A binder for this site on a TIGR01244 family phosphatase from Gammaproteobacteria has to satisfy two kinds of chemistry at once. Greasy side chains that favor burial lie beside arginines, a glutamine and loop backbone, which need polar partners if they are to give up water.

The target sequence is: MSNKINIFKISNDYSVAEQIFPEDLTEIKAAGFLAVICNRPDHEEFSQPTADAIADKCKKLGILFYHIPVLNMPIEDESIIKQHLIVKKSDGPVLAYCRSGQRSTVIWHAGLGNKLQIFDK

The starting design, an 86-residue minibinder, is: REPGVSLEDLIEEFRELLERMEEAEKKGEMNPVKNFDEGLEILREAVRKGYSREEMIEALERAFPEYDEDAEDVRWFIYGLIRILQ

Structure prediction before any mutation:
Amino acid sequence: MSNKINIFKISNDYSVAEQIFPEDLTEIKAAGFLAVICNRPDHEEFSQPTADAIADKCKKLGILFYHIPVLNMPIEDESIIKQHLIVKKSDGPVLAYCRSGQRSTVIWHAGLGNKLQIFDK
Amino acid sequence: REPGVSLEDLIEEFRELLERMEEAEKKGEMNPVKNFDEGLEILREAVRKGYSREEMIEALERAFPEYDEDAEDVRWFIYGLIRILQ
Repeated sequence: MSNKINIFKISNDYSVAEQIFPEDLTEIKAAGFLAVICNRPDHEEFSQPTADAIADKCKKLGILFYHIPVLNMPIEDESIIKQHLIVKKSDGPVLAYCRSGQRSTVIWHAGLGNKLQIFDK
Repeated sequence: REPGVSLEDLIEEFRELLERMEEAEKKGEMNPVKNFDEGLEILREAVRKGYSREEMIEALERAFPEYDEDAEDVRWFIYGLIRILQ
């Protein structure tokens, strides 16, 4: 029953994961994450915890929570900007997740390549 | 675009990327960072070969037509990468 989630580090400040569950958040806190971003719309799968269920557990643990659902193409510019600003303003590492981590990976890089110099890091 | 490269070559690169991603997912080896790096390298190489942004989008649409609902995720993914290269 103890499970490690697969966290894929992209930078010192930003990591991605597949779908997380409320019971994973104690480990996420212990790993030092200050904020969690859910990039997954609610109700994509019946077994999927809602963003609110994750948010409630984050609140109990002192983890900031944001829900920026990424739907179909094109990615909304507003979502890209918000995702990037959350990470930039965070005082510590941020974990973003969706179903597989793929949307969370693309949306973060989109903010770097479009507005920030991708070559900075 | 350089002589000797075709749009069909890029279409096939995109289809092969999807096959690798699907194979990894079936094995429980899905890695979104690796997928991103591989997709971006395909597109960087396409830029070096002289494909335009419009040609990359055309290749994407021909590789994964909108009626192929099973490919929606990879279509979204590659379109996002093309946007990053702007």

Every structure and binding outcome here is computed, with nothing measured. Each mutant is made from the best binder so far, called the incumbent.

We begin with W to K at position 76, in helix 4, which leaves predicted binding about as it is. The tryptophan lies against target V70, N72, M73, I75, R103 and V106, while lysine keeps only M73 and brings a positive charge near R103. The contacts do not explain why this is tolerated. The incumbent keeps its tryptophan.

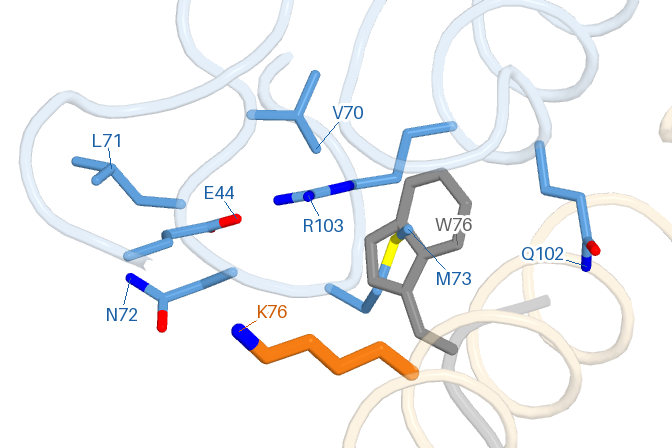
W to K at position 76, with the old side chain gray, the new one orange, and target residues including M73 and R103 blue. Dashes in these pictures mark polar contacts in a single prediction; the text follows the consensus of the predictions, so the two can differ.

I to V at position 84, also in helix 4, is predicted to stabilize the complex greatly. Both side chains touch target H109 and A110. Valine, one carbon smaller, may fit more easily against that helix, though the unchanged partners cannot confirm this. This mutant becomes the incumbent.

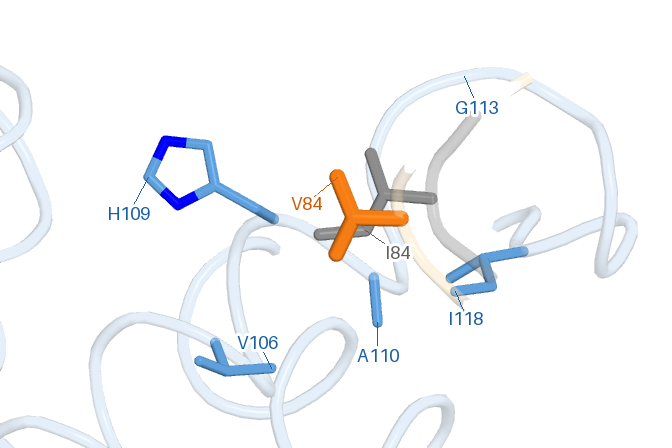
I to V at position 84, beside target H109 and A110.

Carrying P to H at position 32 and Q to Y at position 86, the binder is expected to attach far less firmly. P32, in helix 2, nestles against target F8, S100, G101 and Q102, whereas the terminal Q86 only grazes target K115. The mutant cannot be placed reliably, and losing the compact proline is the likelier cause.

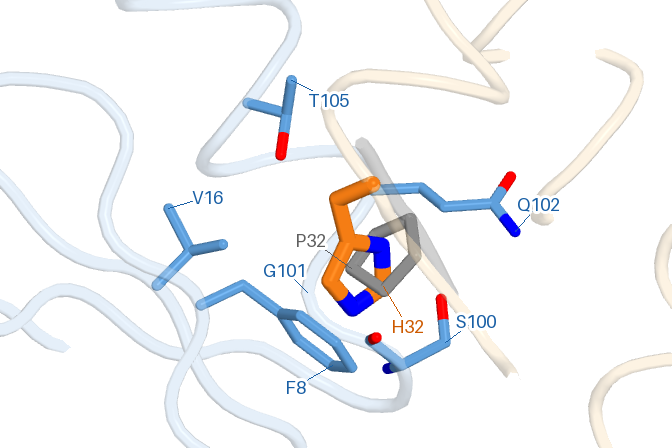
P to H at position 32, among target F8, G101 and Q102.

With R to Y at position 83, the modelled interaction roughly matches the incumbent's. This helix 4 arginine forms a salt bridge with target D77 and a hydrogen bond to the I75 backbone. Tyrosine hydrogen-bonds to D77 and leans on target I80 and A110, apparently an even trade. R83 stays.

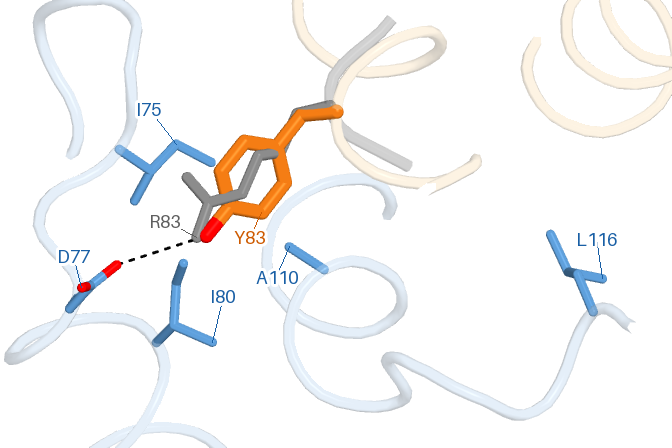
R to Y at position 83, near target D77, I80 and A110.

M to F at position 30 with D to N at position 73 leaves predicted binding much the same. In the binder's loop, phenylalanine settles on target S100, which methionine only brushes. In helix 4, asparagine gives up the salt bridge to target R99. A gain and a loss may cancel, and the mutant is set aside.

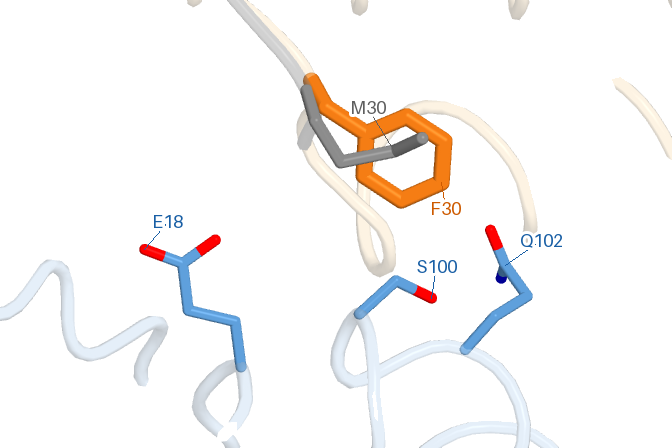
M to F at position 30, near target E18, S100 and Q102.

Together, G to A at position 39 and F to L at position 77 destabilize the modelled complex. Position 39, in helix 2, has no steady target partner either way. In helix 4, leucine keeps phenylalanine's contact with target Q102 but loses V106. The binder also shifts, and its E25 parts from target R99. Either mutation could be responsible.

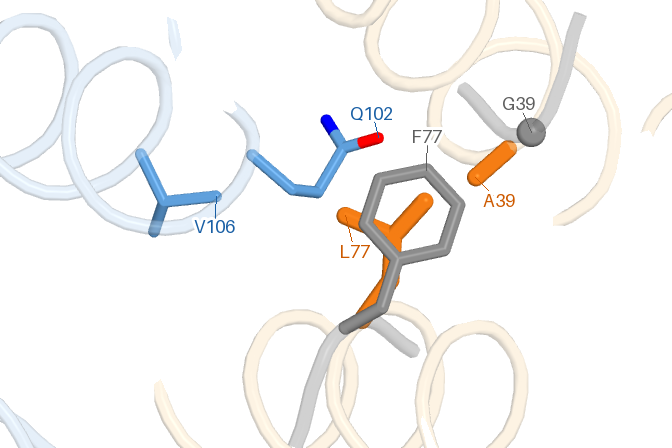
F to L at position 77 and G to A at position 39, with target Q102 and V106.

With E to I at position 72 and F to H at position 77, the binder is expected to hold about as firmly. In helix 4, position 72 goes from no steady contact to grazing target M73 and R99. Histidine loses target V106 and scarcely reaches Q102, but binder V47 picks up target I118 and F119, perhaps in compensation. The incumbent stands.

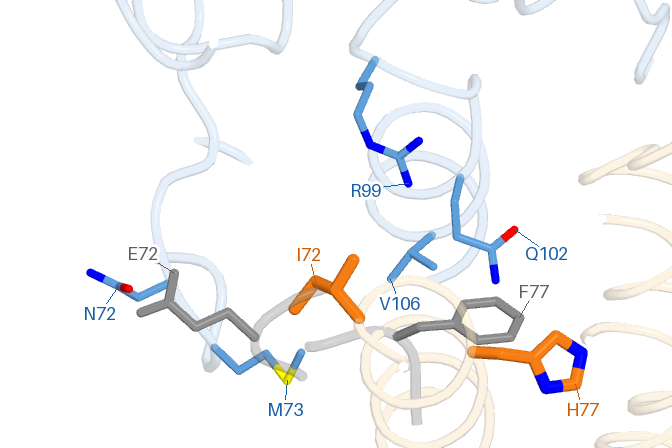
F to H at position 77 and E to I at position 72, near target M73, R99 and Q102.

Q to W at position 86 gives a weaker computed interaction than the incumbent's. The light touch on target K115 disappears, and the large ring finds no lasting partner. Elsewhere, binder N35 loses its hydrogen bond to target Q102 and binder E72 nears the like-charged target E44, so the cost may be indirect.

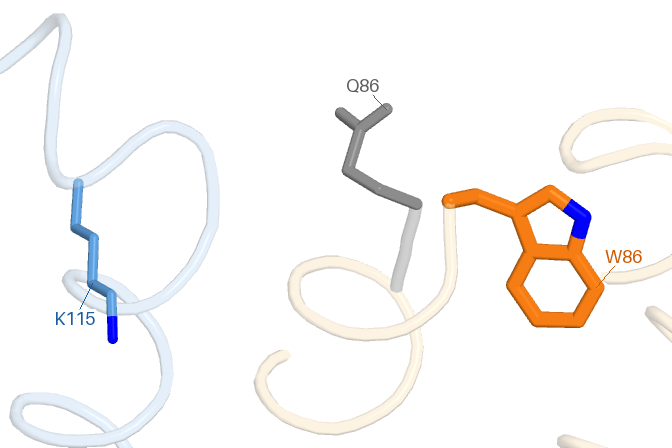
Q to W at position 86, with target K115.

E to S at position 25 with V to L at position 33 greatly weakens predicted binding. Leucine, in helix 2, adds target F8 and T105 to valine's contact with I10, while serine, in helix 1, drops the salt bridge to target R99. The lost charge pair may outweigh the added packing, or leucine may crowd its site.

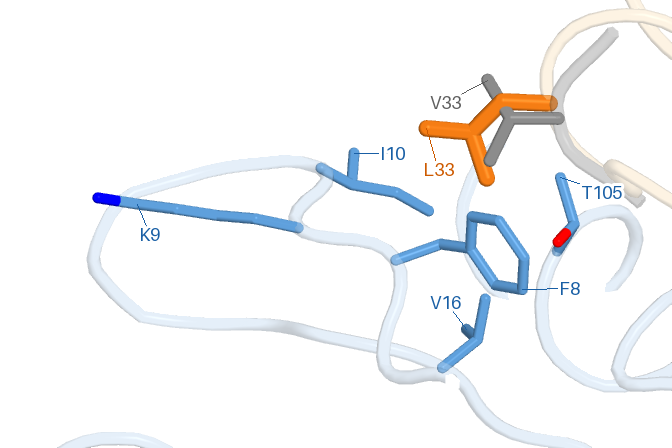
V to L at position 33, among target F8, I10 and T105.

M to Q at position 30 and W to F at position 76 are predicted to destabilize the complex. Position 30 remains loosely engaged. Phenylalanine retains target V70, M73, I75 and R103, but loses N72 and V106 and has no ring NH to bond to the L71 and N72 backbone. Since lysine was tolerated here in the starting design, these losses are an uncertain explanation.

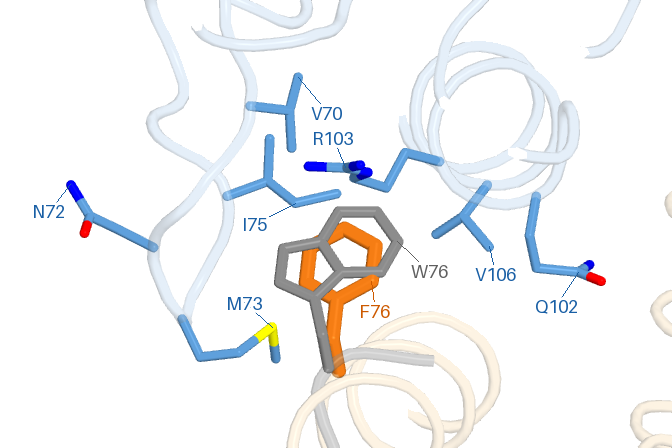
W to F at position 76, among target V70, M73, I75 and R103.

Carrying M to P at position 30 and P to V at position 32, the binder is expected to attach much less firmly. No trustworthy bound arrangement emerges. Moving the proline may distort the loop leading into helix 2 and spoil the fit against target F8 and S100 to Q102, but the two mutations cannot be separated.

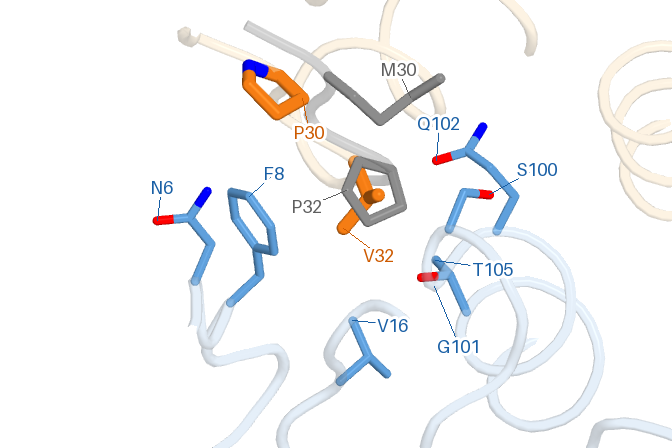
P to V at position 32 and M to P at position 30, near target F8, G101 and Q102.

With N to T at position 35 and W to D at position 76, the modelled interaction is far weaker than the incumbent's. Threonine, in helix 2, still touches target Q102 but loses the hydrogen bond. Aspartate gives up tryptophan's broad contact and merely grazes target M73. The binder shifts, pulling its V84 off target H109 and A110. A short carboxylate plausibly suits this largely greasy patch less than lysine's long chain does.

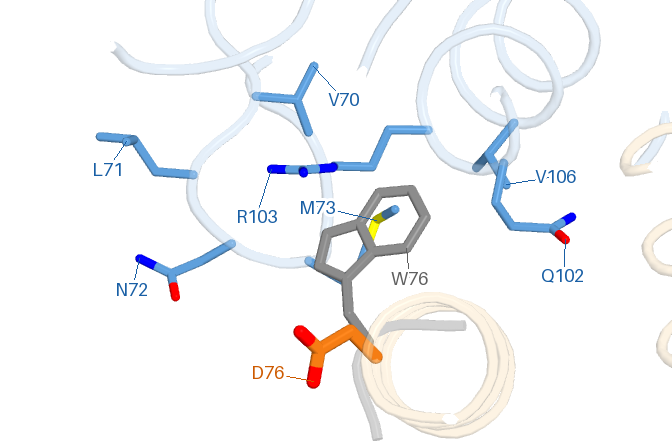
W to D at position 76, near target M73, R103 and V106.

V to T at position 33 sharply weakens predicted binding. The two side chains have nearly the same shape, and both rest on target I10. Threonine, however, replaces a methyl with a hydroxyl, and the likely cost is stripping water from that group against a nonpolar surface.

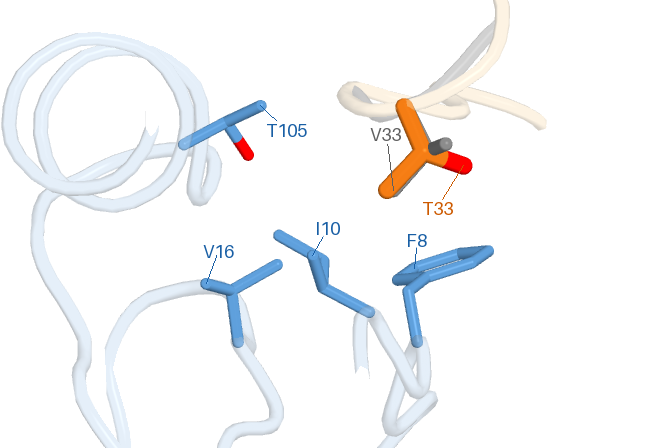
V to T at position 33, beside target F8, I10 and V16.

F to L at both positions 36 and 77 leaves the modelled complex about as stable. L36, in helix 2, keeps target T105 and H109 but loses V106, while L77 this time keeps both target Q102 and V106. Smaller hydrophobic side chains seem adequate in this pairing, though the incumbent stays.

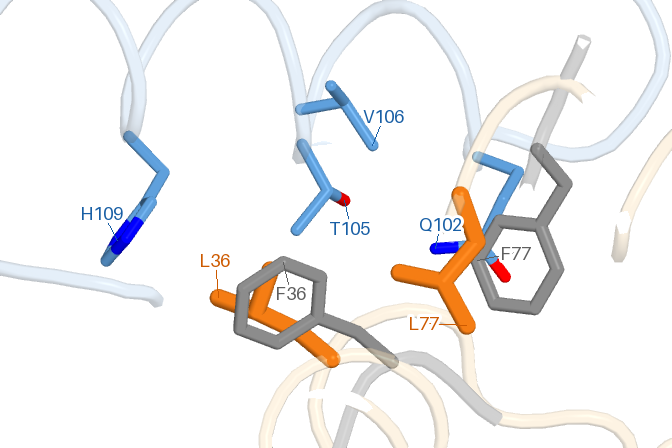
F to L at positions 36 and 77, with target Q102, T105, V106 and H109.

Given M to L at position 30 and Y to L at position 79, the binder is predicted to hold less firmly. L30, like methionine, only skims the target. In helix 4, L79 loses tyrosine's contact with target M73, possibly for lack of reach. The binder also shifts, breaking the salt bridge from its D73 to target R99.

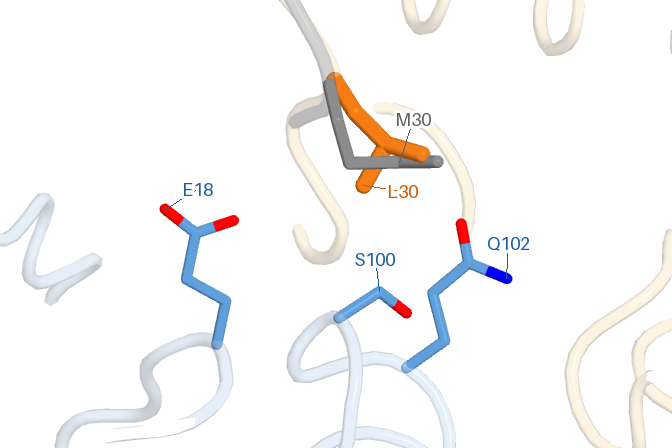
M to L at position 30, near target S100 and Q102.

E to A at position 25 with R to F at position 75 gives a far weaker computed interaction. Position 75, in helix 4, makes no steady target contact in either form. Alanine removes the salt bridge to target R99, which pairs with binder D70 as the binder shifts. Both mutants lacking E25 fare badly, which suggests that it matters, although each carries a second mutation.

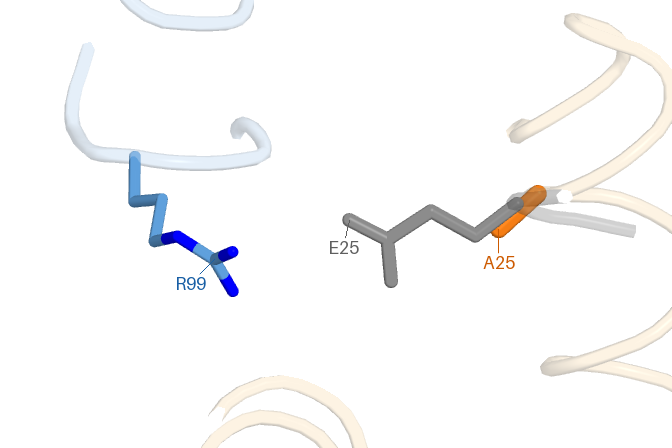
E to A at position 25, with target R99.

M to F at position 30 with F to H at position 77 strengthens predicted binding. F30 lies on target S100 and Q102, where methionine is loose, while H77 releases V106 and largely withdraws from Q102. Binder L40 and L43 also reach target I118. Each mutation appeared earlier in a neutral pair, so the benefit seems to depend on context. This mutant becomes the incumbent.

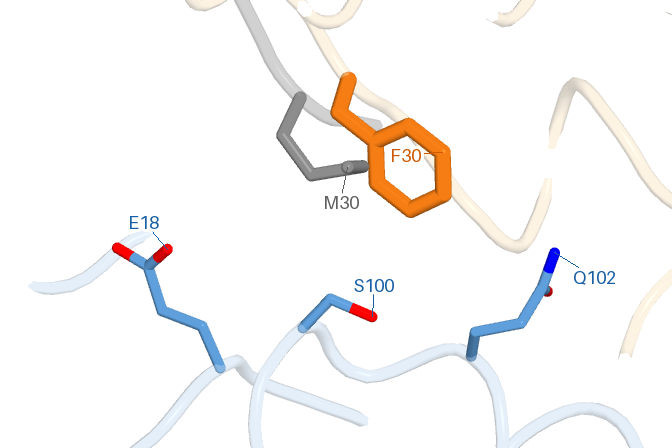
M to F at position 30, with target E18, S100 and Q102.

Y to F at position 51 leaves the predicted stability of the complex essentially unchanged. This binder loop position has no steady hold on the target with or without its hydroxyl, so little effect is unsurprising. Y51 stays.

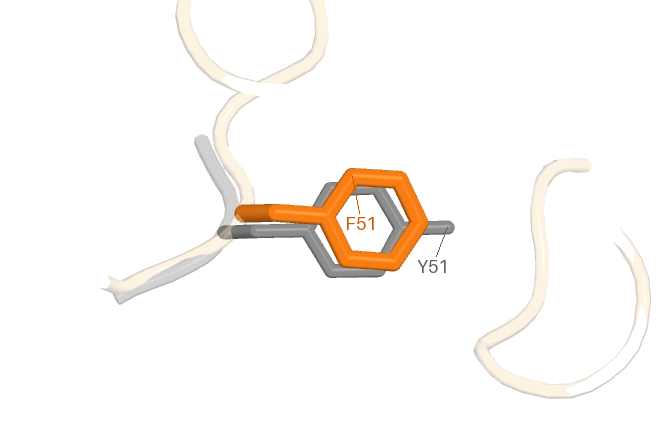
Y to F at position 51, with no target residue close enough to draw.

Carrying E to R at position 61 and D to N at position 73, the binder is expected to attach more firmly. Position 61, in helix 3, has no steady target contact either way. Asparagine exchanges the salt bridge with target R99 for a hydrogen bond and keeps the bonds to S100 and Q102. Both mutations make the binder more positive, but the contacts do not reveal the source of the gain. Both are carried forward.

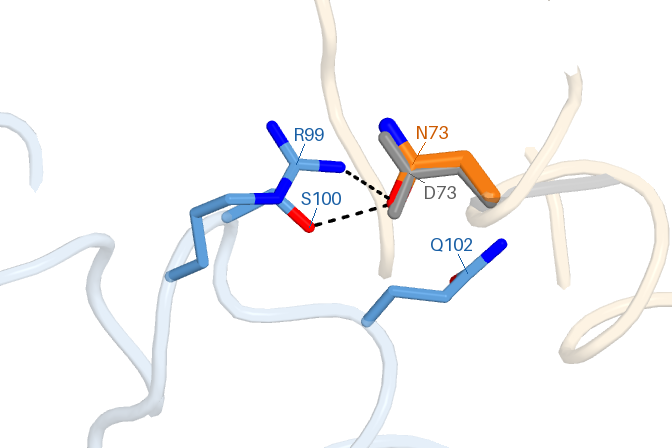
D to N at position 73, near target R99, S100 and Q102.

This incumbent, with F30, R61, N73, H77 and V84, is the best design overall. Its interface is confidently modelled, and it is predicted to bind far better than the start.

Its sequence is: REPGVSLEDLIEEFRELLERMEEAEKKGEFNPVKNFDEGLEILREAVRKGYSREEMIEALRRAFPEYDEDAENVRWHIYGLIRVLQ

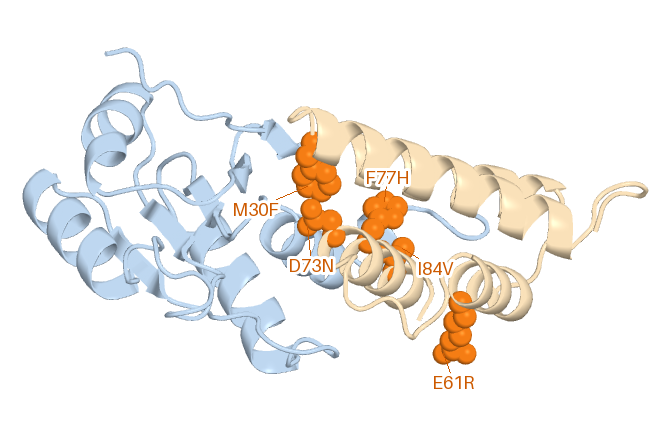
The final complex, with the target pale blue, the binder pale orange and the mutated side chains as orange spheres.

The predictions favor a binder that grips mainly through helices 2 and 4. The clearest preferences, each isolated by a single mutation, are nonpolar valine over threonine at position 33, against target F8 and I10, and valine over isoleucine at position 84. In the final model, V84 joins binder L40, L43, V47 and L85 in covering target L116, I118 and F119.

Around target R99 to Q102, paired mutations more tentatively favor proline at binder position 32, phenylalanine at 30 together with histidine at 77, and a hydrogen-bonding side chain at 73. Glutamate at 25 looks worth keeping, although its salt bridge is absent from the final model. Binder W76 and Y79 cover target M73 and I75, though lysine is tolerated at 76 in the starting design, and position 83 accepts arginine or tyrosine as a partner for target D77. The predictions argue against a hydroxyl at 33 or tryptophan at 86 and, less certainly, against replacing P32, shortening Y79 or placing a short acid at 76.